# Nanobody variants against the addiction module toxin RelE

Target, RelE from Bacteroidota: MSYKIVSTHTFDRELKRLAKKHRSIKADLYELGEQLEENPTMGDEVIDHCYKIRMAISSKNKGKSGGARIITYVYVAQETVFLLSIYDKGEQEDISNHELKKLIESLDLDQ

Starting nanobody, numbered sequentially along the chain: EVQLVESGGGLVQPGRSLTLSCAASGFTFSDYSMTWYRQAPGKQRELVAFINDVKSYYADSVKGRFTISRDNAKNSIYLQMNSLRPEDTALYYCAASLVVFPKSASAPYYWGQGTQVTVSS

Modelled complex:
């Protein structure tokens, strides 16, 4: 049983910015999404139902700082994975629990 | 104001071909993945094909018969539909999303009003 994936306004804005710098990132995300639809709890759980997924940015030079991080929220009741945030590890180390809770509170869970 | 305007639908006989077009305005076209959806009466809307700057994807039911293409200079996408069958009868929608996934029923940001394709003897 596959979960559907829904992006958020914050995720889309961040992705659009990263895509201007990293030409491969949309293709990398597409490949990750195929996996995520089959395994909605991919990555490391950071708070209840939120996961952090590590994703290589194929167009980055090897030996540079790590790839992208994708933050998800798994909503079991509607079999949906929300894409909350995407960031380049080289630009941002992590995301705080306070910020995660704000992103979750902004979700329209009746989609 | 964002607009997606489909055209090219009509009544055609089985085995014939038809080309759908979708003209977009009001957003930076090259930033978006573009999708064709269809909905037959009494059925759920289904993804037919999408195209982004890396690859094209096709539903199994249309693979080998339909071809999606885009022209960023004209802010347009196209769906070439060959070897049409009665089960291809549906209202065909153009849609735009920043992200699209193969099995996901994600809601695109923008939708057109649709163009009717009817395949009948």
């Amino acid at each position: 049983m596959s979960y559907k994936i829904v992006s958020t306004h914050t995720f889309d804005r961040e992705l659009k910015r990263l895509a201007k710098k990293h030409r491969s990132i949309k293709a990398d995300l597409y490949e990750l999404g195929e996996q995520l639809e089959e395994n909605p709890t991919m990555g490391d759980e950071v708070i209840d139902h939120c996961y952090k997924i590590r994703m290589a940015i194929s167009s980055k030079n090897k030996g540079k700082s790590g790839g992208a991080r994708i933050i998800t929220y798994v909503y079991v009741a509607q079999e949906t994975v929300f894409l909350l945030s995407i960031y380049d590890k080289g630009e941002q180390e992590d995301i705080s629990n306070h910020e995660l809770k704000k992103l979750i509170e902004s979700l329209d869970l009746d989609q | 104001e964002v607009q997606l305007v489909e055209s090219g639908g009509g009544l055609v006989q089985p085995g014939r071909s038809l080309t759908l077009s979708c003209a977009a305005s009001g957003f930076t076209f090259s930033d978006y993945s573009m999708t064709w959806y269809r909905q037959a009466p009494g059925k759920q809307r289904e993804l037919v094909a999408f195209i982004n700057d890396v690859k094209s994807y096709y539903a199994d039911s249309v693979k080998g018969r339909f071809t999606i293409s885009r022209d960023n200079a004209k802010n347009s996408i196209y769906l070439q539909m060959n070897s049409l069958r009665p089960e291809d009868t549906a209202l065909y929608y153009c849609a735009a999303s920043l992200v699209v996934f193969p099995k996901s029923a994600s809601a695109p940001y923008y939708w057109g009003q649709g163009t009717q394709v009817t395949v009948s003897s």

The structures and binding effects described here came from prediction, so they are plausible estimates and not measurements.

## CDR3 along the target's strand and helices

The first variant carried A105L, at a CDR3 alanine that only grazed target Lys4. It outperformed the starting design in silico by a wide margin and became the incumbent. In a shifted pose, Leu105 lay against target Val6 and Thr8 and made a backbone hydrogen bond with the main chain of Ser7, while binder Val100 gained contact with target Leu15 and Lys26. The larger side chain probably helped seat the loop along the strand, outweighing losses such as the contact of binder Phe50 with target Tyr30.

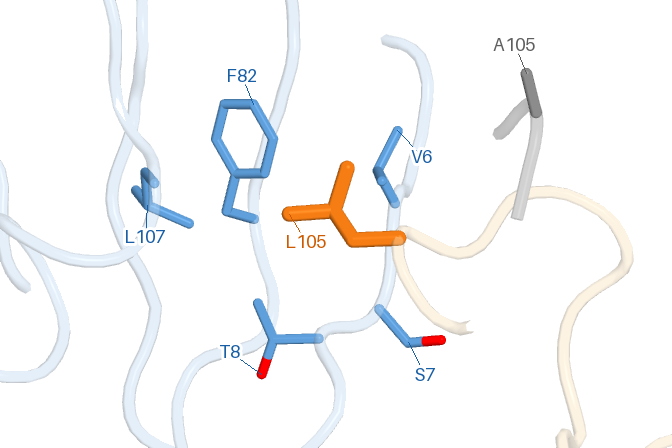
A105L near target Val6, Ser7 and Thr8, with the old binder laid onto the new pose, the old side chain gray, the new one orange and target residues blue. In every panel, a dashed line is a polar contact in that particular model; the text counts only contacts that most of the models share.

V100F/Y109D changed a valine that touched target Leu15, Lys26 and Tyr30, and a tyrosine that by then had no stable partner. The pair was predicted to improve binding and was carried forward. Phe100 also reached target Leu29, although the valine's backbone hydrogen bond to Tyr30 disappeared. Asp109 made no lasting contact, so fuller packing at 100 is a plausible cause, but neither change was tested alone.

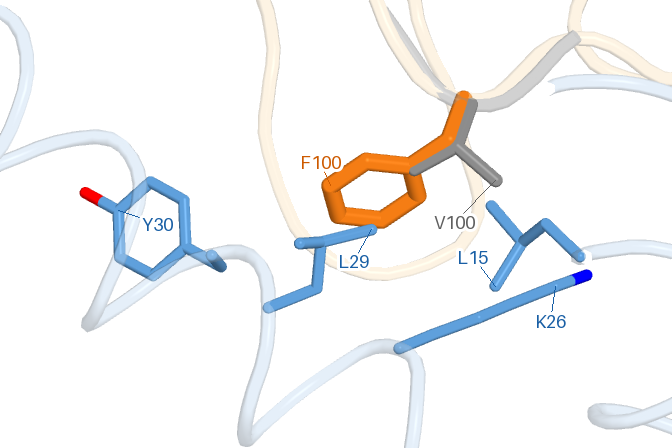
V100F among target Leu15, Lys26, Leu29 and Tyr30.

F101L replaced a ring nestled among target Ile5, Phe11, Leu29 and Leu83. The predicted loss was large, and Phe101 stayed. The variant could not be placed reliably on the target; presumably leucine, though hydrophobic, was too small or differently shaped to fill this pocket.

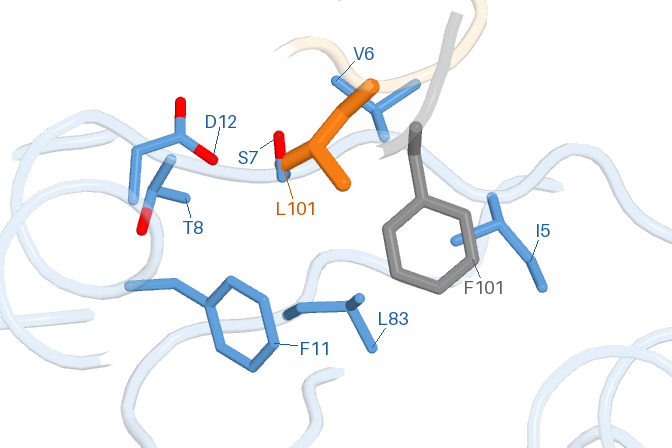
F101L laid onto the incumbent's pose, near target Ile5, Phe11 and Leu83.

F100Y added a hydroxyl to the ring lying against target Leu15, Lys26, Leu29 and Tyr30. This variant came out behind in the prediction. Tyr100 kept those neighbors and hydrogen-bonded to the backbone of target Lys26, while binder Val54 lost contact with that lysine. The new bond may not have repaid the cost of accommodating the hydroxyl.

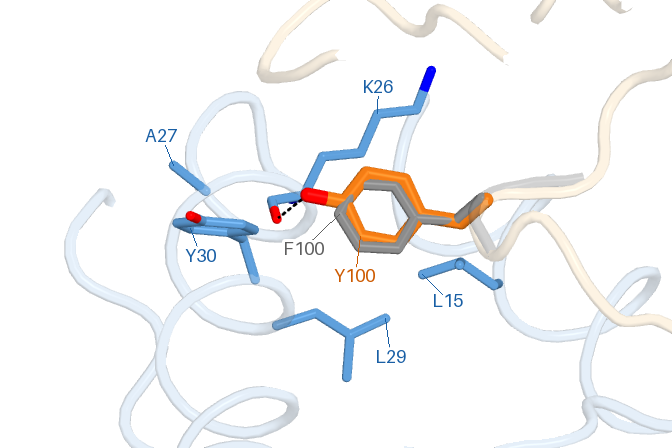
F100Y beside target Leu15, Lys26, Leu29 and Tyr30.

K103D reversed the charge of a residue that rested on target Lys4 and Val6 and paired, backbone to backbone, with Ser7. The prediction was essentially level, and the incumbent was retained. Asp103 made the same contacts, suggesting that the main chain mattered more here than the charge.

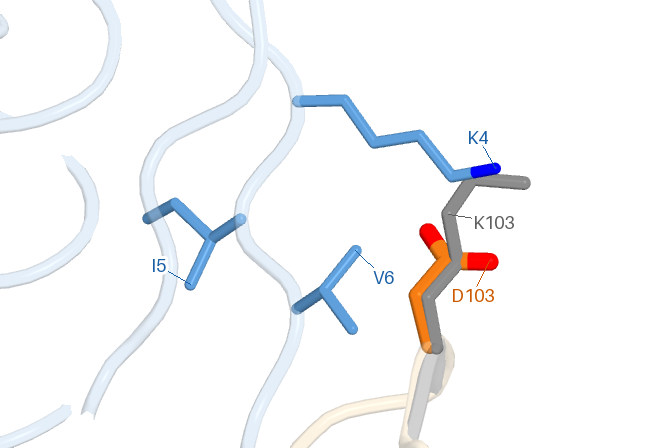
K103D alongside target Lys4, Ile5 and Val6.

F100Y/F101T altered both adjacent rings, the first on target Leu15, Lys26, Leu29 and Tyr30, the second in the hydrophobic pocket. It underperformed badly in silico. Tyr100 held only target Lys26 and Tyr30, and Thr101 only Ile5. Since F100Y alone cost less, the emptied pocket probably explained the additional loss.

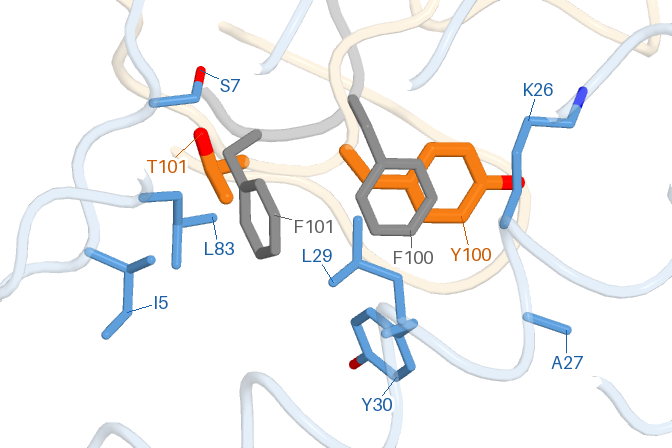
F100Y/F101T with target Ile5, Lys26, Leu29, Tyr30 and Leu83.

In F100Y/S106Q, the same change at the helix-facing ring accompanied replacement of a serine hydrogen-bonded to target Asp12. A large predicted loss followed. Gln106 bonded to target His9 instead, and Tyr100 touched only Leu15 and Lys26. The deficit exceeded that of F100Y alone, hinting that His9 was a poor substitute for Asp12.

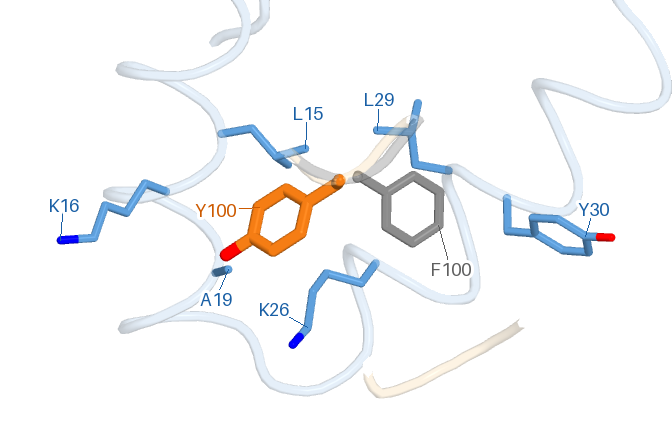
The F100Y change of this pair, near target Leu15, Lys26, Leu29 and Tyr30.

L105N/S106K exchanged the leucine on target Val6, Ser7 and Thr8, along with the serine bonded to Asp12. It was predicted to impair binding. The pose shifted, and Lys106 took over contacts with target Val6 and Ser7 and formed a salt bridge with Asp12, while Asn105 merely brushed Lys4. These gains apparently could not offset losing the leucine's packing and CDR2 contacts with target Lys26 and Tyr30.

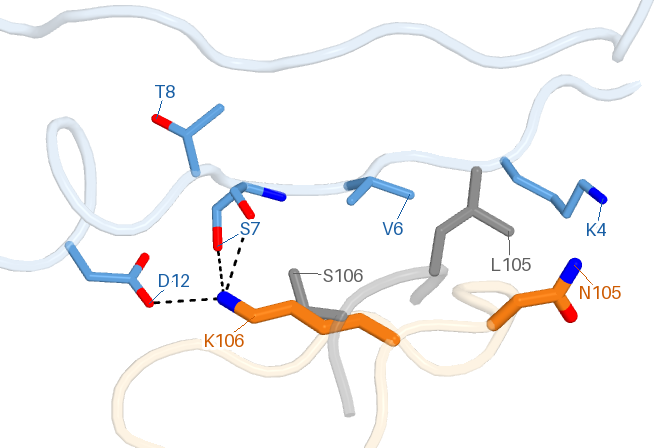
L105N/S106K near target Lys4, Val6, Ser7 and Asp12, with the old binder laid onto the new pose.

V99G/K103D removed a side chain touching target Asp12 and repeated the charge reversal beside Lys4 and Val6. The variant roughly tied with the incumbent and was not adopted. Gly99 hardly reached Asp12 and binder Phe101 lost target Phe11, but binder Asp31 gained salt bridges to target Lys16 and Lys20. Gains and losses may have cancelled, and the valine appeared dispensable.

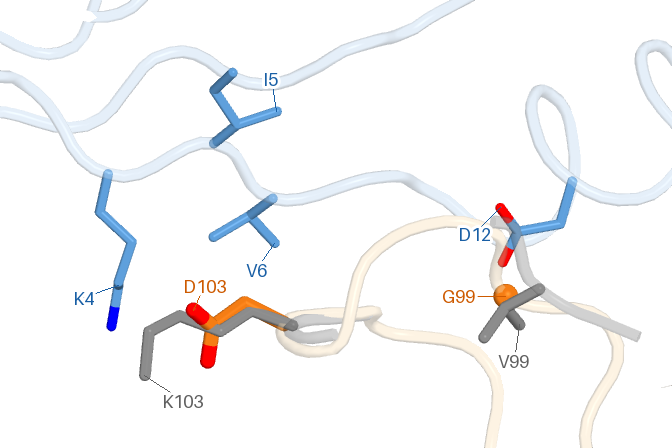
V99G/K103D with target Lys4, Ile5, Val6 and Asp12.

L105I/S106K again replaced the leucine on the target strand and the serine bonded to target Asp12, this time with isoleucine at 105. It came out far behind in the prediction. As before, the pose shifted, Lys106 occupied target Val6 and Ser7, and CDR2 lost contacts with Lys26; Ile105 sat against Lys4. Hydrophobicity at 105 was evidently insufficient here, although the shared lysine could have driven both rearrangements.

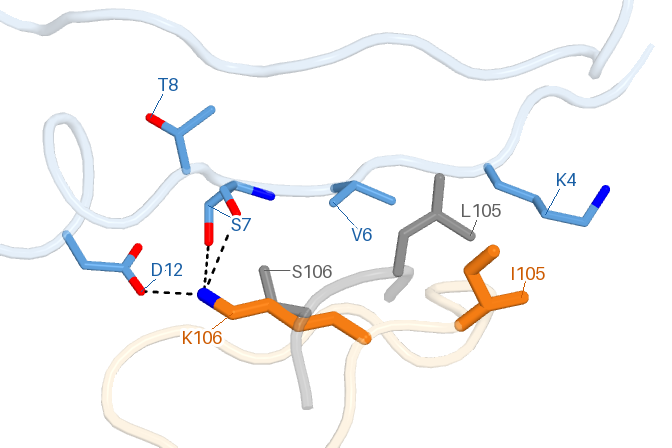
L105I/S106K near target Lys4, Val6, Ser7 and Asp12, with the old binder superposed on the new pose.

## CDR2 and the surroundings of target Asp12

K55L changed a CDR2 lysine that lay against target Tyr30, hydrogen-bonded to it and formed a salt bridge with Glu34. The variant underperformed in silico. It adopted a different pose, with Leu55 against target Lys26. Leucine can make neither polar interaction, which may have left CDR2 less well positioned on the helix.

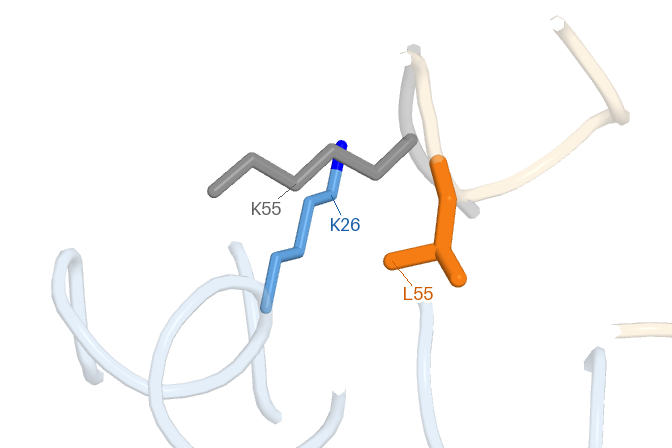
K55L beside target Lys26, with the old binder laid onto the new pose.

D53S/S106G altered an aspartate salt-bridged to target Lys26 and the serine bonded to target Asp12. Binding was predicted to be greatly impaired. Ser53 scarcely met the lysine, Gly106 had no consistent partner, and binder Phe101 lost target Phe11. Removing two polar anchors probably loosened the interface, though their shares of the loss could not be separated.

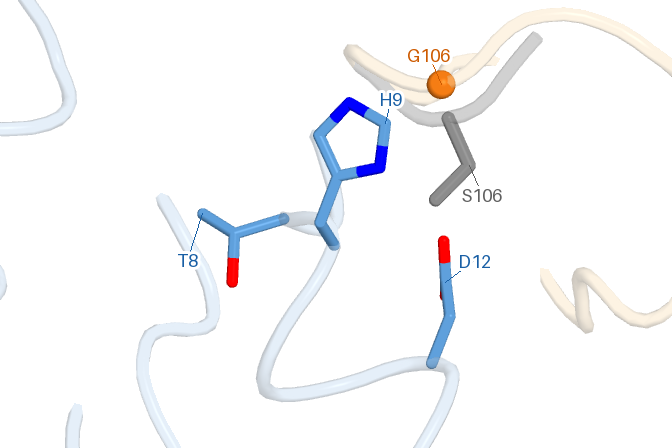
The S106G change near target Thr8, His9 and Asp12.

S106R changed only the serine that bonded to target Asp12. The result was a predicted loss. Despite its complementary charge, Arg106 formed no salt bridge with the aspartate and lay against target His9. A short hydroxyl side chain seemed to fit this geometry better than a long, positive one.

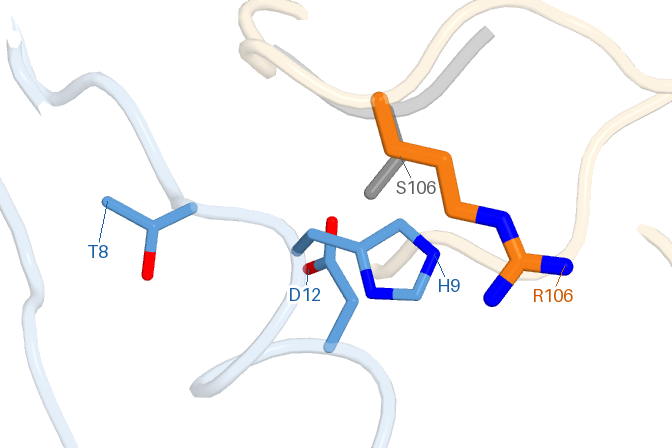
S106R with target Thr8, His9 and Asp12.

V54W/S104M enlarged a valine touching target Lys26 and Tyr30 and a serine hydrogen-bonded to target Ser7 and Asp12. It fell far behind the incumbent in the prediction. No dependable pose emerged, so contacts could not explain the result. Methionine cannot reproduce the hydroxyl's bonds and tryptophan might crowd the helix, making either a possible cause.

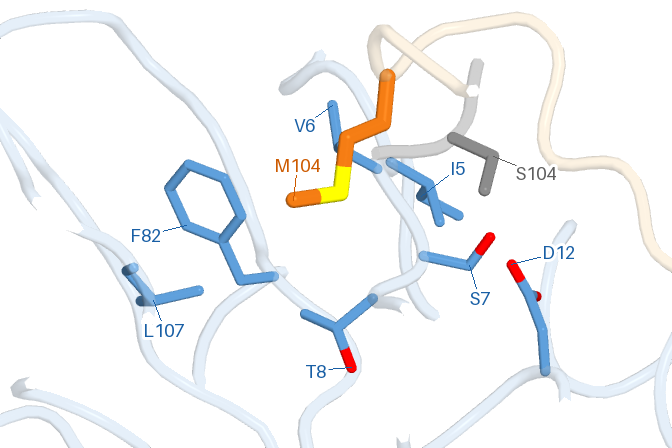
The S104M change laid onto the incumbent's pose, near target Ser7, Thr8 and Asp12.

## The center of CDR3 and its flanks

F100W/F101L enlarged the ring on target Leu15, Lys26, Leu29 and Tyr30 and shrank the residue in the neighboring pocket. This brought a large predicted loss, with no trustworthy placement of the binder. F101L had done the same alone, so little could be inferred about tryptophan.

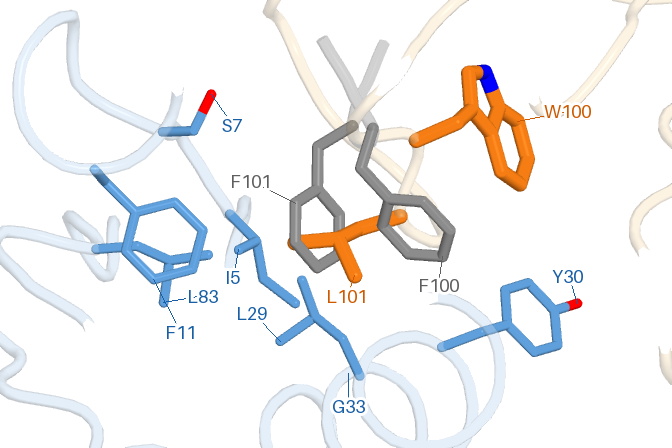
F100W/F101L with target Ile5, Phe11, Leu29, Tyr30 and Leu83.

V99S/F100D put polar residues in place of the valine against target Asp12 and the ring against Leu15, Lys26, Leu29 and Tyr30. The variant outperformed the incumbent in silico and replaced it. Ser99 hydrogen-bonded to target Ser7 and Asp12. Asp100 still touched target Leu15 and Lys26, formed salt bridges with Lys16 and Lys26, and bonded through its backbone to Tyr30. Pairing with the flanking lysines may have been worth more than aromatic packing, but the serine's new bonds could equally have contributed.

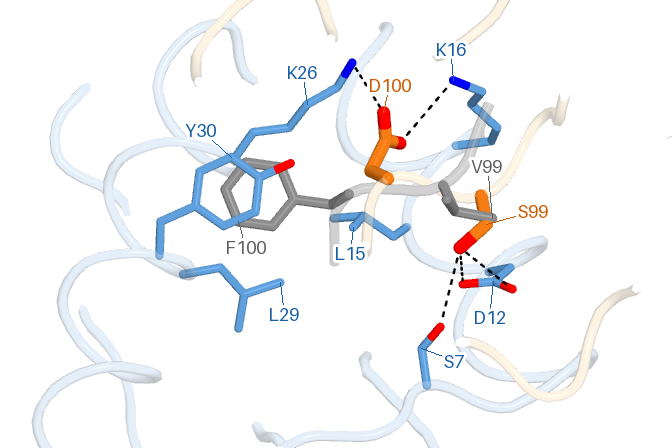
V99S/F100D among target Ser7, Asp12, Lys16, Lys26 and Tyr30.

D100T/L105F changed that bridging aspartate and the leucine, which now touched target Val6, Thr8 and Phe82. The pair underperformed heavily in silico. Thr100 contacted target Leu15, Leu29 and Tyr30 without salt bridges, and binder Asp31 and Leu98 lost their backbone bonds to target Lys16. Phe105 kept the bond to target Ser7 and touched Phe82 and Leu107, but left Val6 and Thr8. Both the missing charge and the altered strand packing may have mattered.

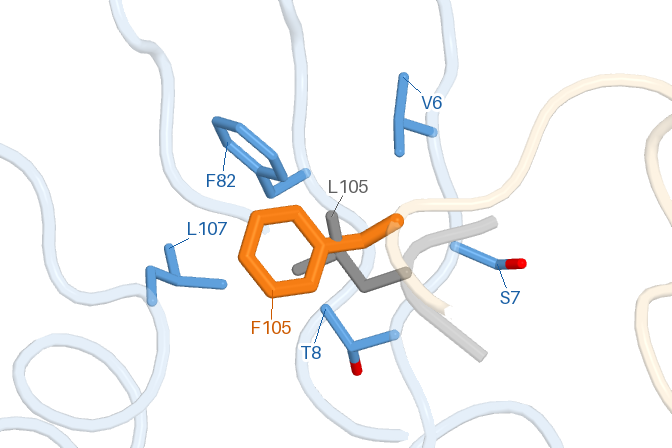
The L105F change with target Val6, Ser7, Thr8, Phe82 and Leu107.

D100T/S106L replaced the aspartate paired with target Lys16 and Lys26 and the serine bonded to Asp12. It was predicted to impair binding severely. Thr100 made backbone bonds to target Asp12 and Tyr30 but engaged neither lysine, and Leu106 rested on His9. Binder Asp31 and Leu98 again released target Lys16, suggesting that Asp100 had helped hold that lysine in place, although D100T was never tested alone.

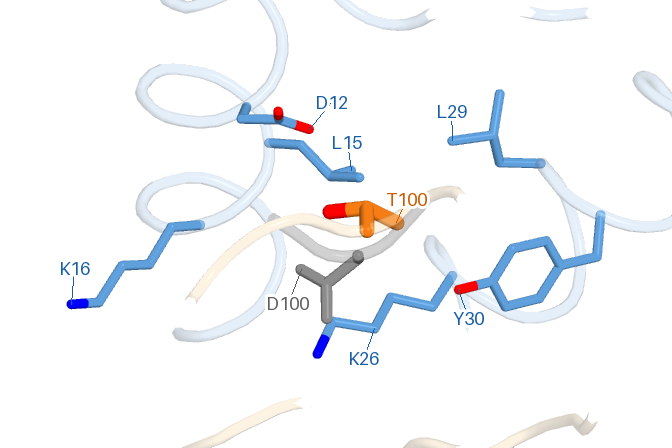
The D100T change among target Asp12, Leu15, Lys16, Lys26 and Tyr30.

## The whole interface

The best design overall was the V99S/F100D variant, which differed from the start by V99S/V100D/A105L/Y109D. It came out far ahead of the start in the prediction, with a confidently modelled interface.

Its sequence: EVQLVESGGGLVQPGRSLTLSCAASGFTFSDYSMTWYRQAPGKQRELVAFINDVKSYYADSVKGRFTISRDNAKNSIYLQMNSLRPEDTALYYCAASLSDFPKSLSAPDYWGQGTQVTVSS

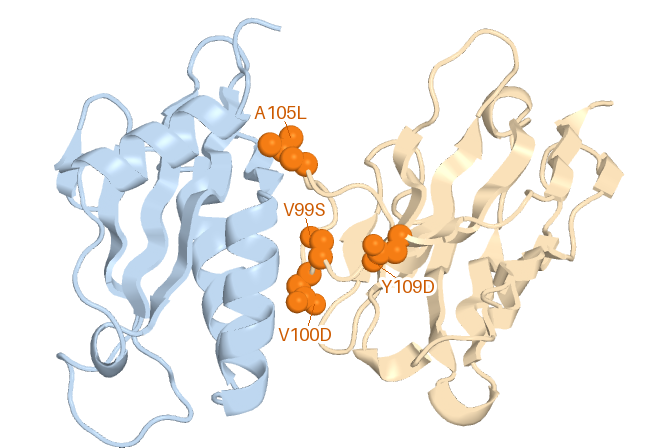
The final complex, with the target pale blue, the binder pale orange and side chains that differ from the start as orange spheres.

The predictions favored a CDR3 with two hydrophobic anchors. Binder Phe101 filled the pocket formed by target Ile5, Phe11, Leu29 and Leu83, and Leu105 covered target Val6, Thr8 and Phe82 while its backbone paired with Ser7. Leucine at 105 was the only change to give a predicted gain on its own. Binder position 103 also paired with that strand and accepted either lysine or aspartate.

Around these anchors, the predictions favored short polar side chains. Binder serines at 99, 104 and 106 all bonded to target Asp12. Aspartate at 100, introduced together with Ser99, bridged target Lys16 and Lys26. In CDR2, Asp53 also paired with target Lys26, while Val54 and Lys55 lay against Tyr30.

The changes to avoid, on this computed evidence, were smaller residues at binder position 101, tyrosine at 100, leucine at 55 and long side chains at 106, which turned toward target His9 or accompanied a shifted pose. Threonine at 100, replacements for Leu105, and changes at 53, 54 and 104 lost only in combinations, so their individual costs remained uncertain.